The target is a DUF3299 domain-containing protein.

Target sequence: MKKLMLLILILSNVFLKAQTHNPNDQLRSMNWDIIGSVKFELTEKNALFPIFTETIRRFENKNFDLRGYLIPIKSGQKQQKFLLATLPVNQCFFCGQNGVPVMIMIEMENAIPFTEKPIHVSGLLILEHKDASYAPPISIRHAKIIV

Starting binder sequence: SDDPMYRAFVLAMRSRAQAKRGNLKKILEVLKELGGLSDEEVEKAKKLYKTPESLYEFAEKEANKIFQDYFSQ

All structures and binding effects described here are computed predictions, not measurements.

## Trial 1: A17I

With A17I in helix 1, the binder is predicted to bind far more tightly, and the swap is kept. Ala17 touches only target Leu42, whereas isoleucine also reaches target Phe40. The larger side chain probably fills out this hydrophobic strand surface. Binder Phe9, Ala12 and Arg14 also gain contacts.

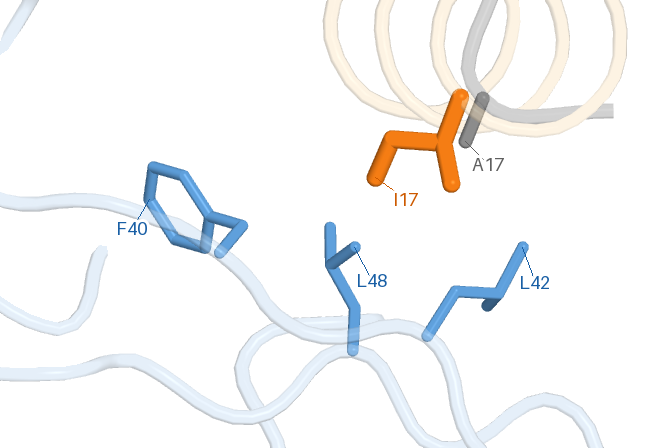
A17I beside target Phe40, Leu42 and Leu48, with the old side chain gray, the new one orange and target residues blue. Throughout, dashed lines are the polar contacts of just the one model drawn; the text counts only contacts that most of the models share.

## Trial 2: F9L/R21K

F9L/R21K, both in helix 1, underperforms the best design so far in silico and is dropped. Leucine keeps binder Phe9's contacts with target Phe94, Val100 and Met103 but loses Phe40. Lysine gives up binder Arg21's hydrogen bond to the target Leu42 backbone. Either loss could be responsible.

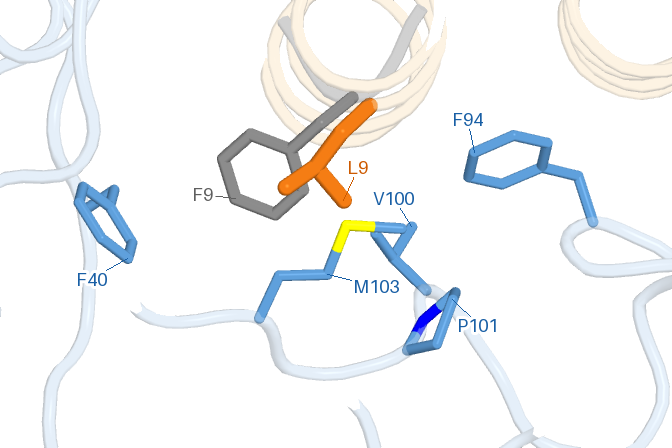
F9L among target Phe40, Phe94, Val100, Pro101 and Met103.

## Trial 3: F9I/R21V

F9I/R21V gives a far poorer predicted binder and is set aside. Binder Ile9 retains target Phe94 and Met103 but misses Phe40 and Val100, and binder Ala12 also loses Val100. Valine at 21 makes no lasting contact. Both replacements seem too short, though their effects cannot be separated.

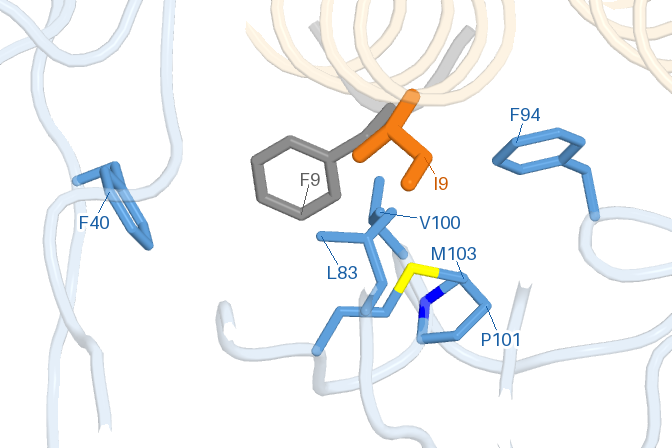
F9I with target Phe40, Leu83, Phe94, Val100, Pro101 and Met103.

## Trial 4: D3N/R14K

D3N/R14K outperforms the best design so far in silico, and both swaps carry forward. Binder loop residue 3 rests against target Ile73 either way. In helix 1, Lys14 keeps arginine's contacts with target Leu42 and Asn46, reaches Leu48, and adds hydrogen bonds to Ser133 and the Asn46 backbone. This richer network suggests that lysine contributes, but neither swap is tested alone.

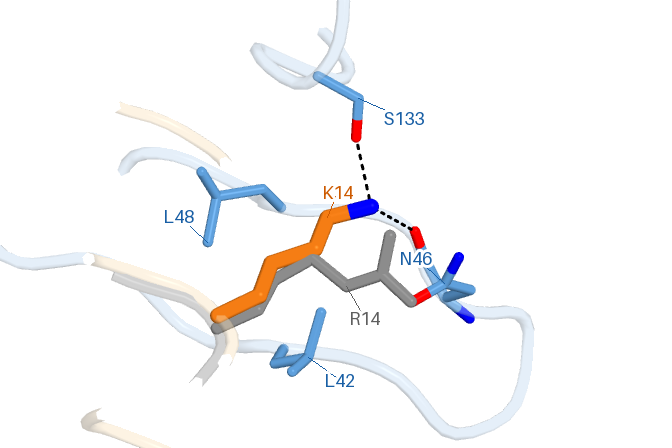
R14K with target Leu42, Asn46, Leu48 and Ser133.

## Trial 5: M5P

The M5P variant is predicted to bind more tightly and becomes the best design so far. Both side chains touch target Ile71, while binder Tyr70 gains target Ile73 and binder Phe67 loses Ile71. These contacts do not clearly explain the gain. Proline often suits a helix's first turn and may steady the start of helix 1.

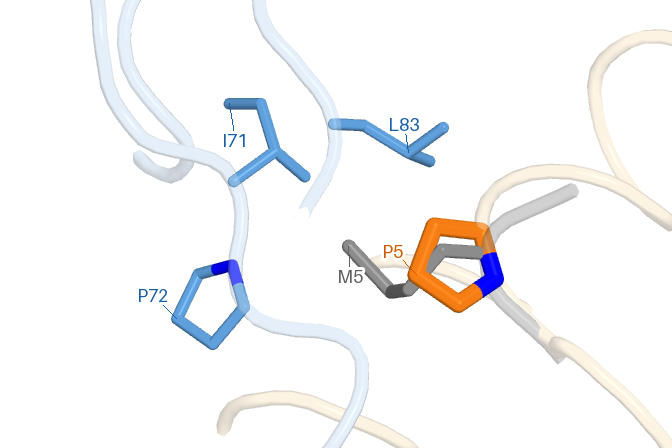
M5P near target Ile71, Pro72 and Leu83.

## Trial 6: M13L/E60R

M13L/E60R leaves predicted binding about the same and is not adopted. In helix 1, Leu13 keeps target Phe40 and Leu48 but loses Val100. In helix 4, Arg60 adds hydrogen bonds to the backbone of target Phe94 and Cys95. However, binder Asn64 loses its bond to target Phe93, and binder Phe9 and Ile17 lose target Phe40, so gains and losses may cancel.

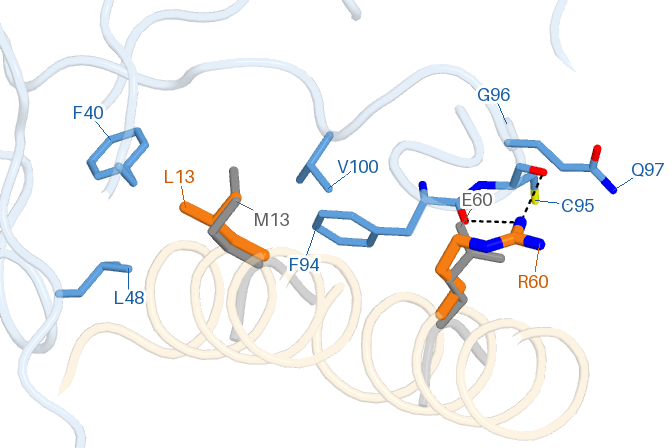
M13L/E60R with target Phe40, Leu48, Phe94 through Gln97, and Val100.

## Trial 7: A63G

A63G, in helix 4, performs about as well in silico as the best design so far, so alanine stays. Glycine only grazes target Phe94, which alanine's methyl group rests against, and binder Phe67 loses that ring too. These particular contacts appear dispensable.

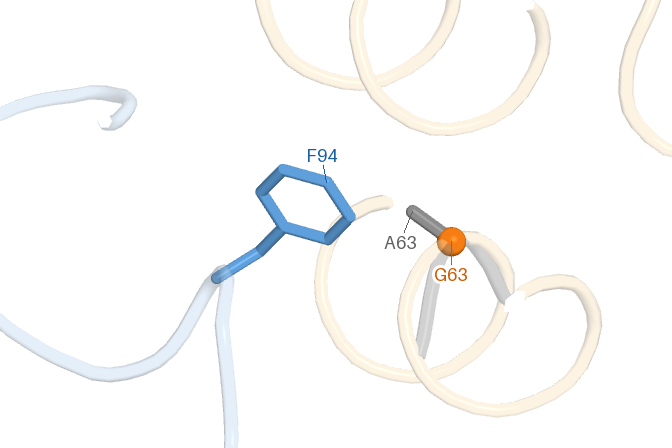
A63G beside target Phe94.

## Trial 8: F9Y/N64E

The F9Y/N64E variant is predicted to bind more weakly and is dropped. Binder Tyr9 trades target Phe40 and Pro101 for Met103, and other helix 1 contacts fall away. In helix 4, Glu64 preserves asparagine's hydrogen bonds to the backbone of target Phe93 and Phe94. The cost could come from a hydroxyl in a hydrophobic site, the added charge, or both.

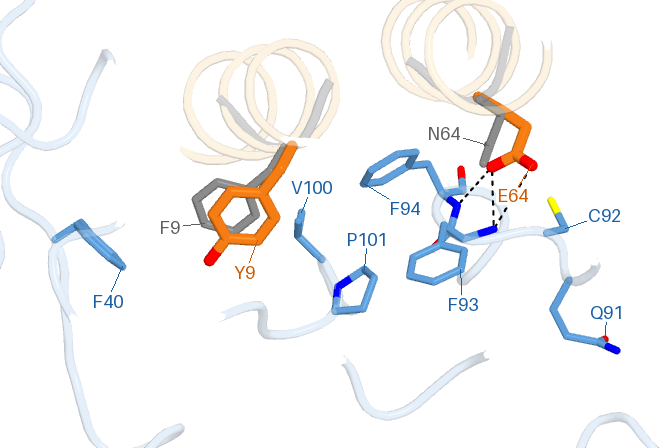
F9Y/N64E with target Phe40, Gln91 through Phe94, Val100 and Pro101.

## Trial 9: M13V

M13V makes little difference to predicted binding and is not kept. Valine still meets target Leu48 and Val100 but falls short of Phe40. A smaller hydrophobic side chain seems sufficient at this helix 1 position.

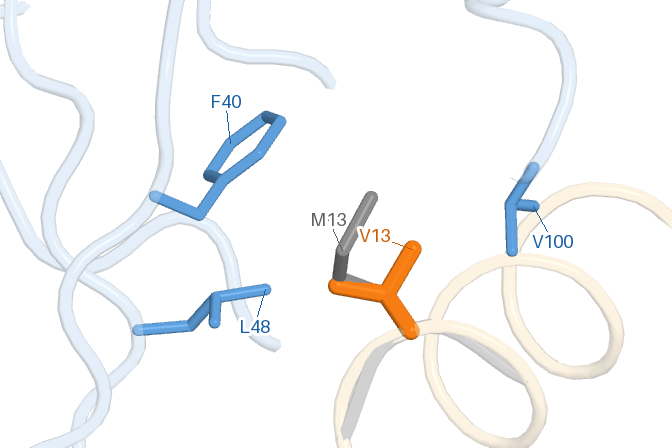
M13V with target Phe40, Leu48 and Val100.

## Trial 10: A12V

A12V, in helix 1, yields a comparable predicted binder, and alanine remains. Both residues lie against target Phe94 and Val100. The extra bulk finds no new partner, and some contacts elsewhere slip, including binder Met13's with target Leu48.

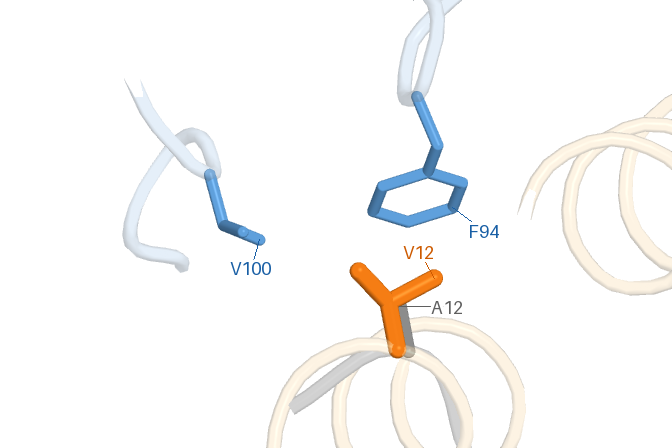
A12V beside target Phe94 and Val100.

## Trial 11: P5K/M13A

P5K/M13A underperforms in silico, and neither swap is kept. Binder Lys5 touches target Ile71 as proline does. Binder Ala13 loses target Phe40 and scarcely reaches Leu48 and Val100. Alanine may be too small where valine suffices, but removing proline from the start of the helix could also explain the result.

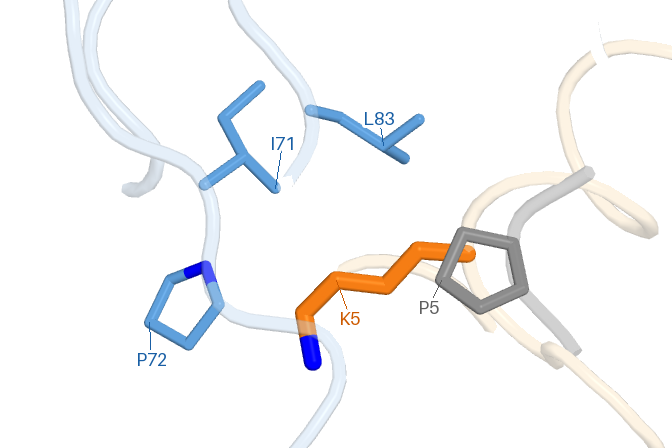
P5K near target Ile71, Pro72 and Leu83.

## Trial 12: K14I/Y56H

With K14I/Y56H, the design is predicted to bind far more weakly, and the pair is discarded. Binder Ile14 keeps the nonpolar contacts with target Leu42 and Leu48 but cannot form lysine's hydrogen bonds to Asn46 and Ser133. In helix 4, His56 loses tyrosine's marginal contact with target Val100. The missing bonds are a plausible cause, though an effect of His56 on the binder's fold cannot be excluded.

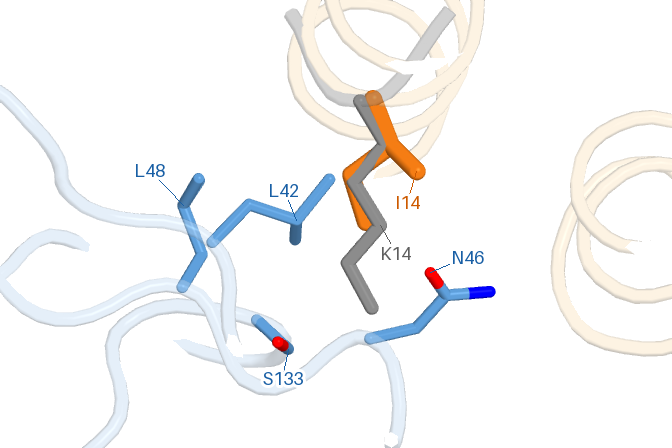
K14I with target Leu42, Asn46, Leu48 and Ser133.

## Trial 13: E33K

Predicted binding holds roughly steady with E33K, in helix 2, and glutamate stays. Lysine loses the hydrogen bond to target Asn46 and merely brushes that residue. Neither this bond nor the negative charge appears important.

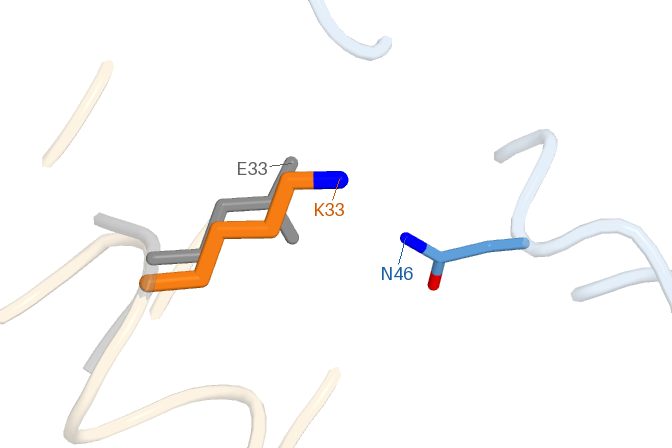
E33K beside target Asn46.

## Trial 14: R16W

R16W, in helix 1, roughly matches the best design so far in silico and is not adopted. Arginine lies along target Gly99 and Val100, while tryptophan meets only Gly99. This stretch of loop seems to have little preference between the charged chain and the large ring.

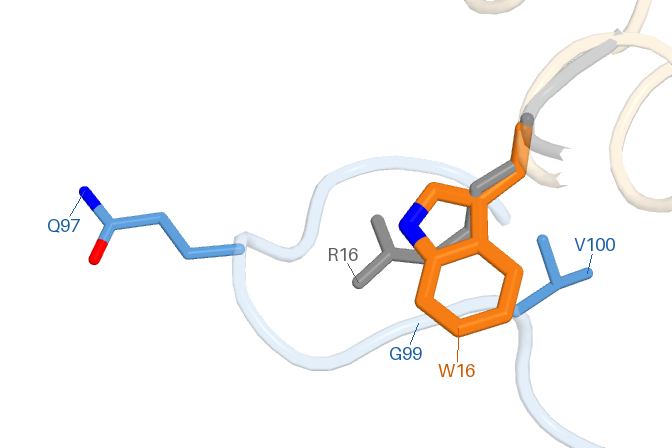
R16W with target Gln97, Gly99 and Val100.

## Trial 15: N64I/F67M

N64I/F67M, both in helix 4, makes a much poorer predicted binder and is dropped. Isoleucine cannot make binder Asn64's hydrogen bonds to the backbone of target Phe93 and Phe94. Binder Met67 keeps target Phe93 but loses Phe94 and Met103. Polar and aromatic contacts disappear together, so neither swap can be blamed alone.

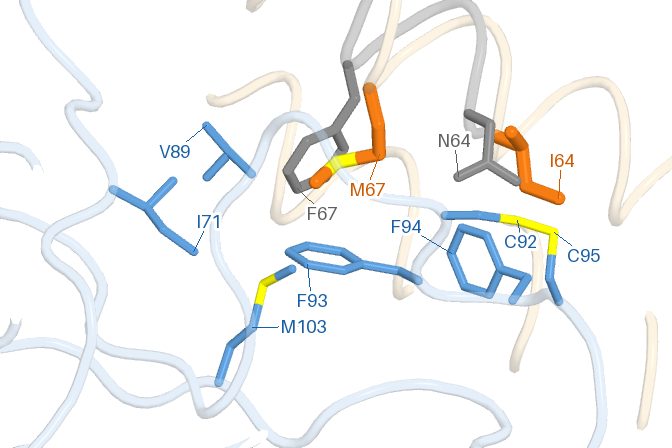
N64I/F67M with target Ile71, Val89, Cys92 through Cys95, and Met103.

## Trial 16: Y6W

The Y6W variant is predicted to bind about as tightly as the best design so far, and tyrosine stays in helix 1. Tryptophan keeps the hydrogen bond to the target Ala132 backbone and loses the one to Ala135, while spreading onto target Met103 and Pro137. Broader packing may make up for the lost bond.

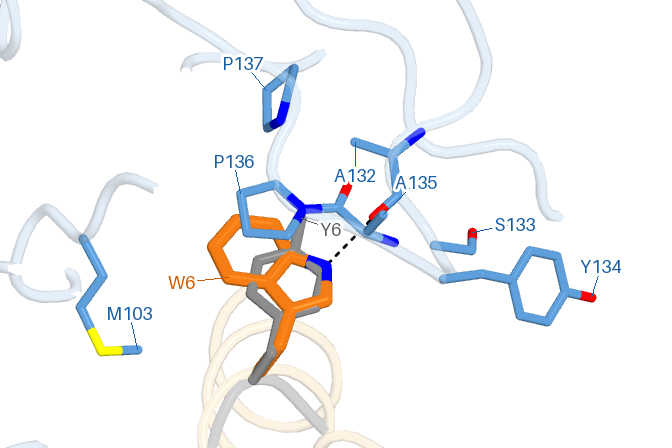
Y6W with target Met103 and Ala132 through Pro137.

## Trial 17: Y6A

Y6A underperforms by a wide margin in silico and is rejected. Alanine loses tyrosine's hydrogen bonds to the backbone of target Ala132 and Ala135, along with its packing against Tyr134, Ala135 and Pro136. Only a faint contact with target Leu83 takes their place. Since tryptophan is tolerated, this loop appears to need a large ring that can donate a hydrogen bond.

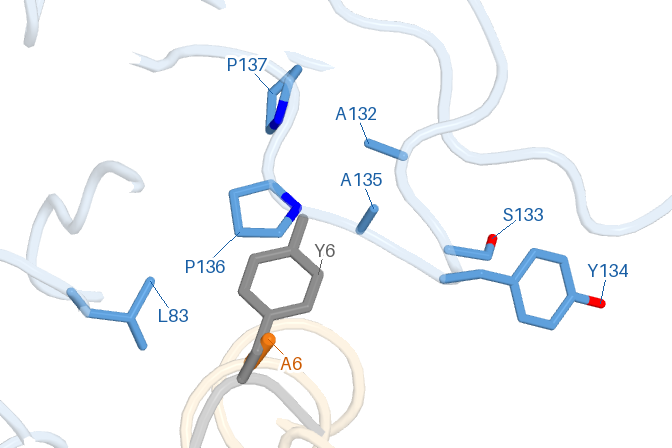
Y6A with target Leu83 and Ala132 through Pro137.

## What the predictions favor

The best design overall carries D3N/M5P/R14K/A17I. It is predicted to bind far more tightly than the starting binder, with a confidently modelled interface.

Final sequence: SDNPPYRAFVLAMKSRIQAKRGNLKKILEVLKELGGLSDEEVEKAKKLYKTPESLYEFAEKEANKIFQDYFSQ

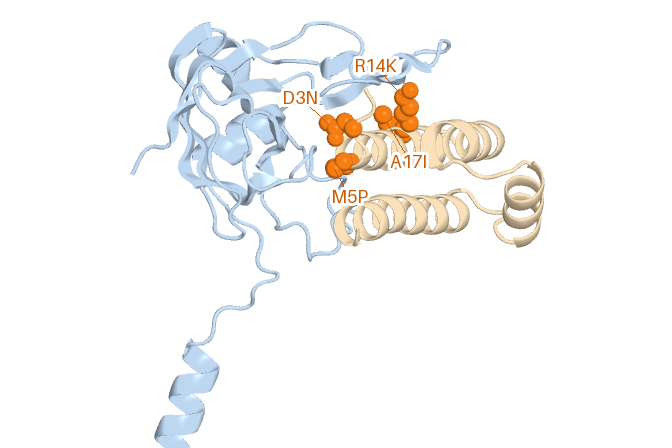
The final complex, with the target pale blue, the binder pale orange and the D3N/M5P/R14K/A17I side chains as orange spheres.

The predictions favor a binder whose helix 1 covers the hydrophobic surface around target Phe40, Leu42, Phe94 and Val100 and forms hydrogen bonds to nearby backbone. Single swaps give the clearest guidance: isoleucine over alanine at binder position 17, proline at 5, and an aromatic hydrogen-bond donor at 6.

Paired swaps suggest, less certainly, keeping binder Phe9 and Phe67 against target Phe94, binder Lys14 between target Asn46 and Ser133, and binder Arg21 and Asn64 bonded to the target backbone. Position 13 appears to need a hydrophobic side chain, with valine large enough. Positions 12, 16, 33 and 63 tolerate the swaps tried without predicted gain.

The predictions argue against shrinking binder residue 6 and, more tentatively, against replacing Phe9 or putting nonpolar side chains at 14, 21 and 64.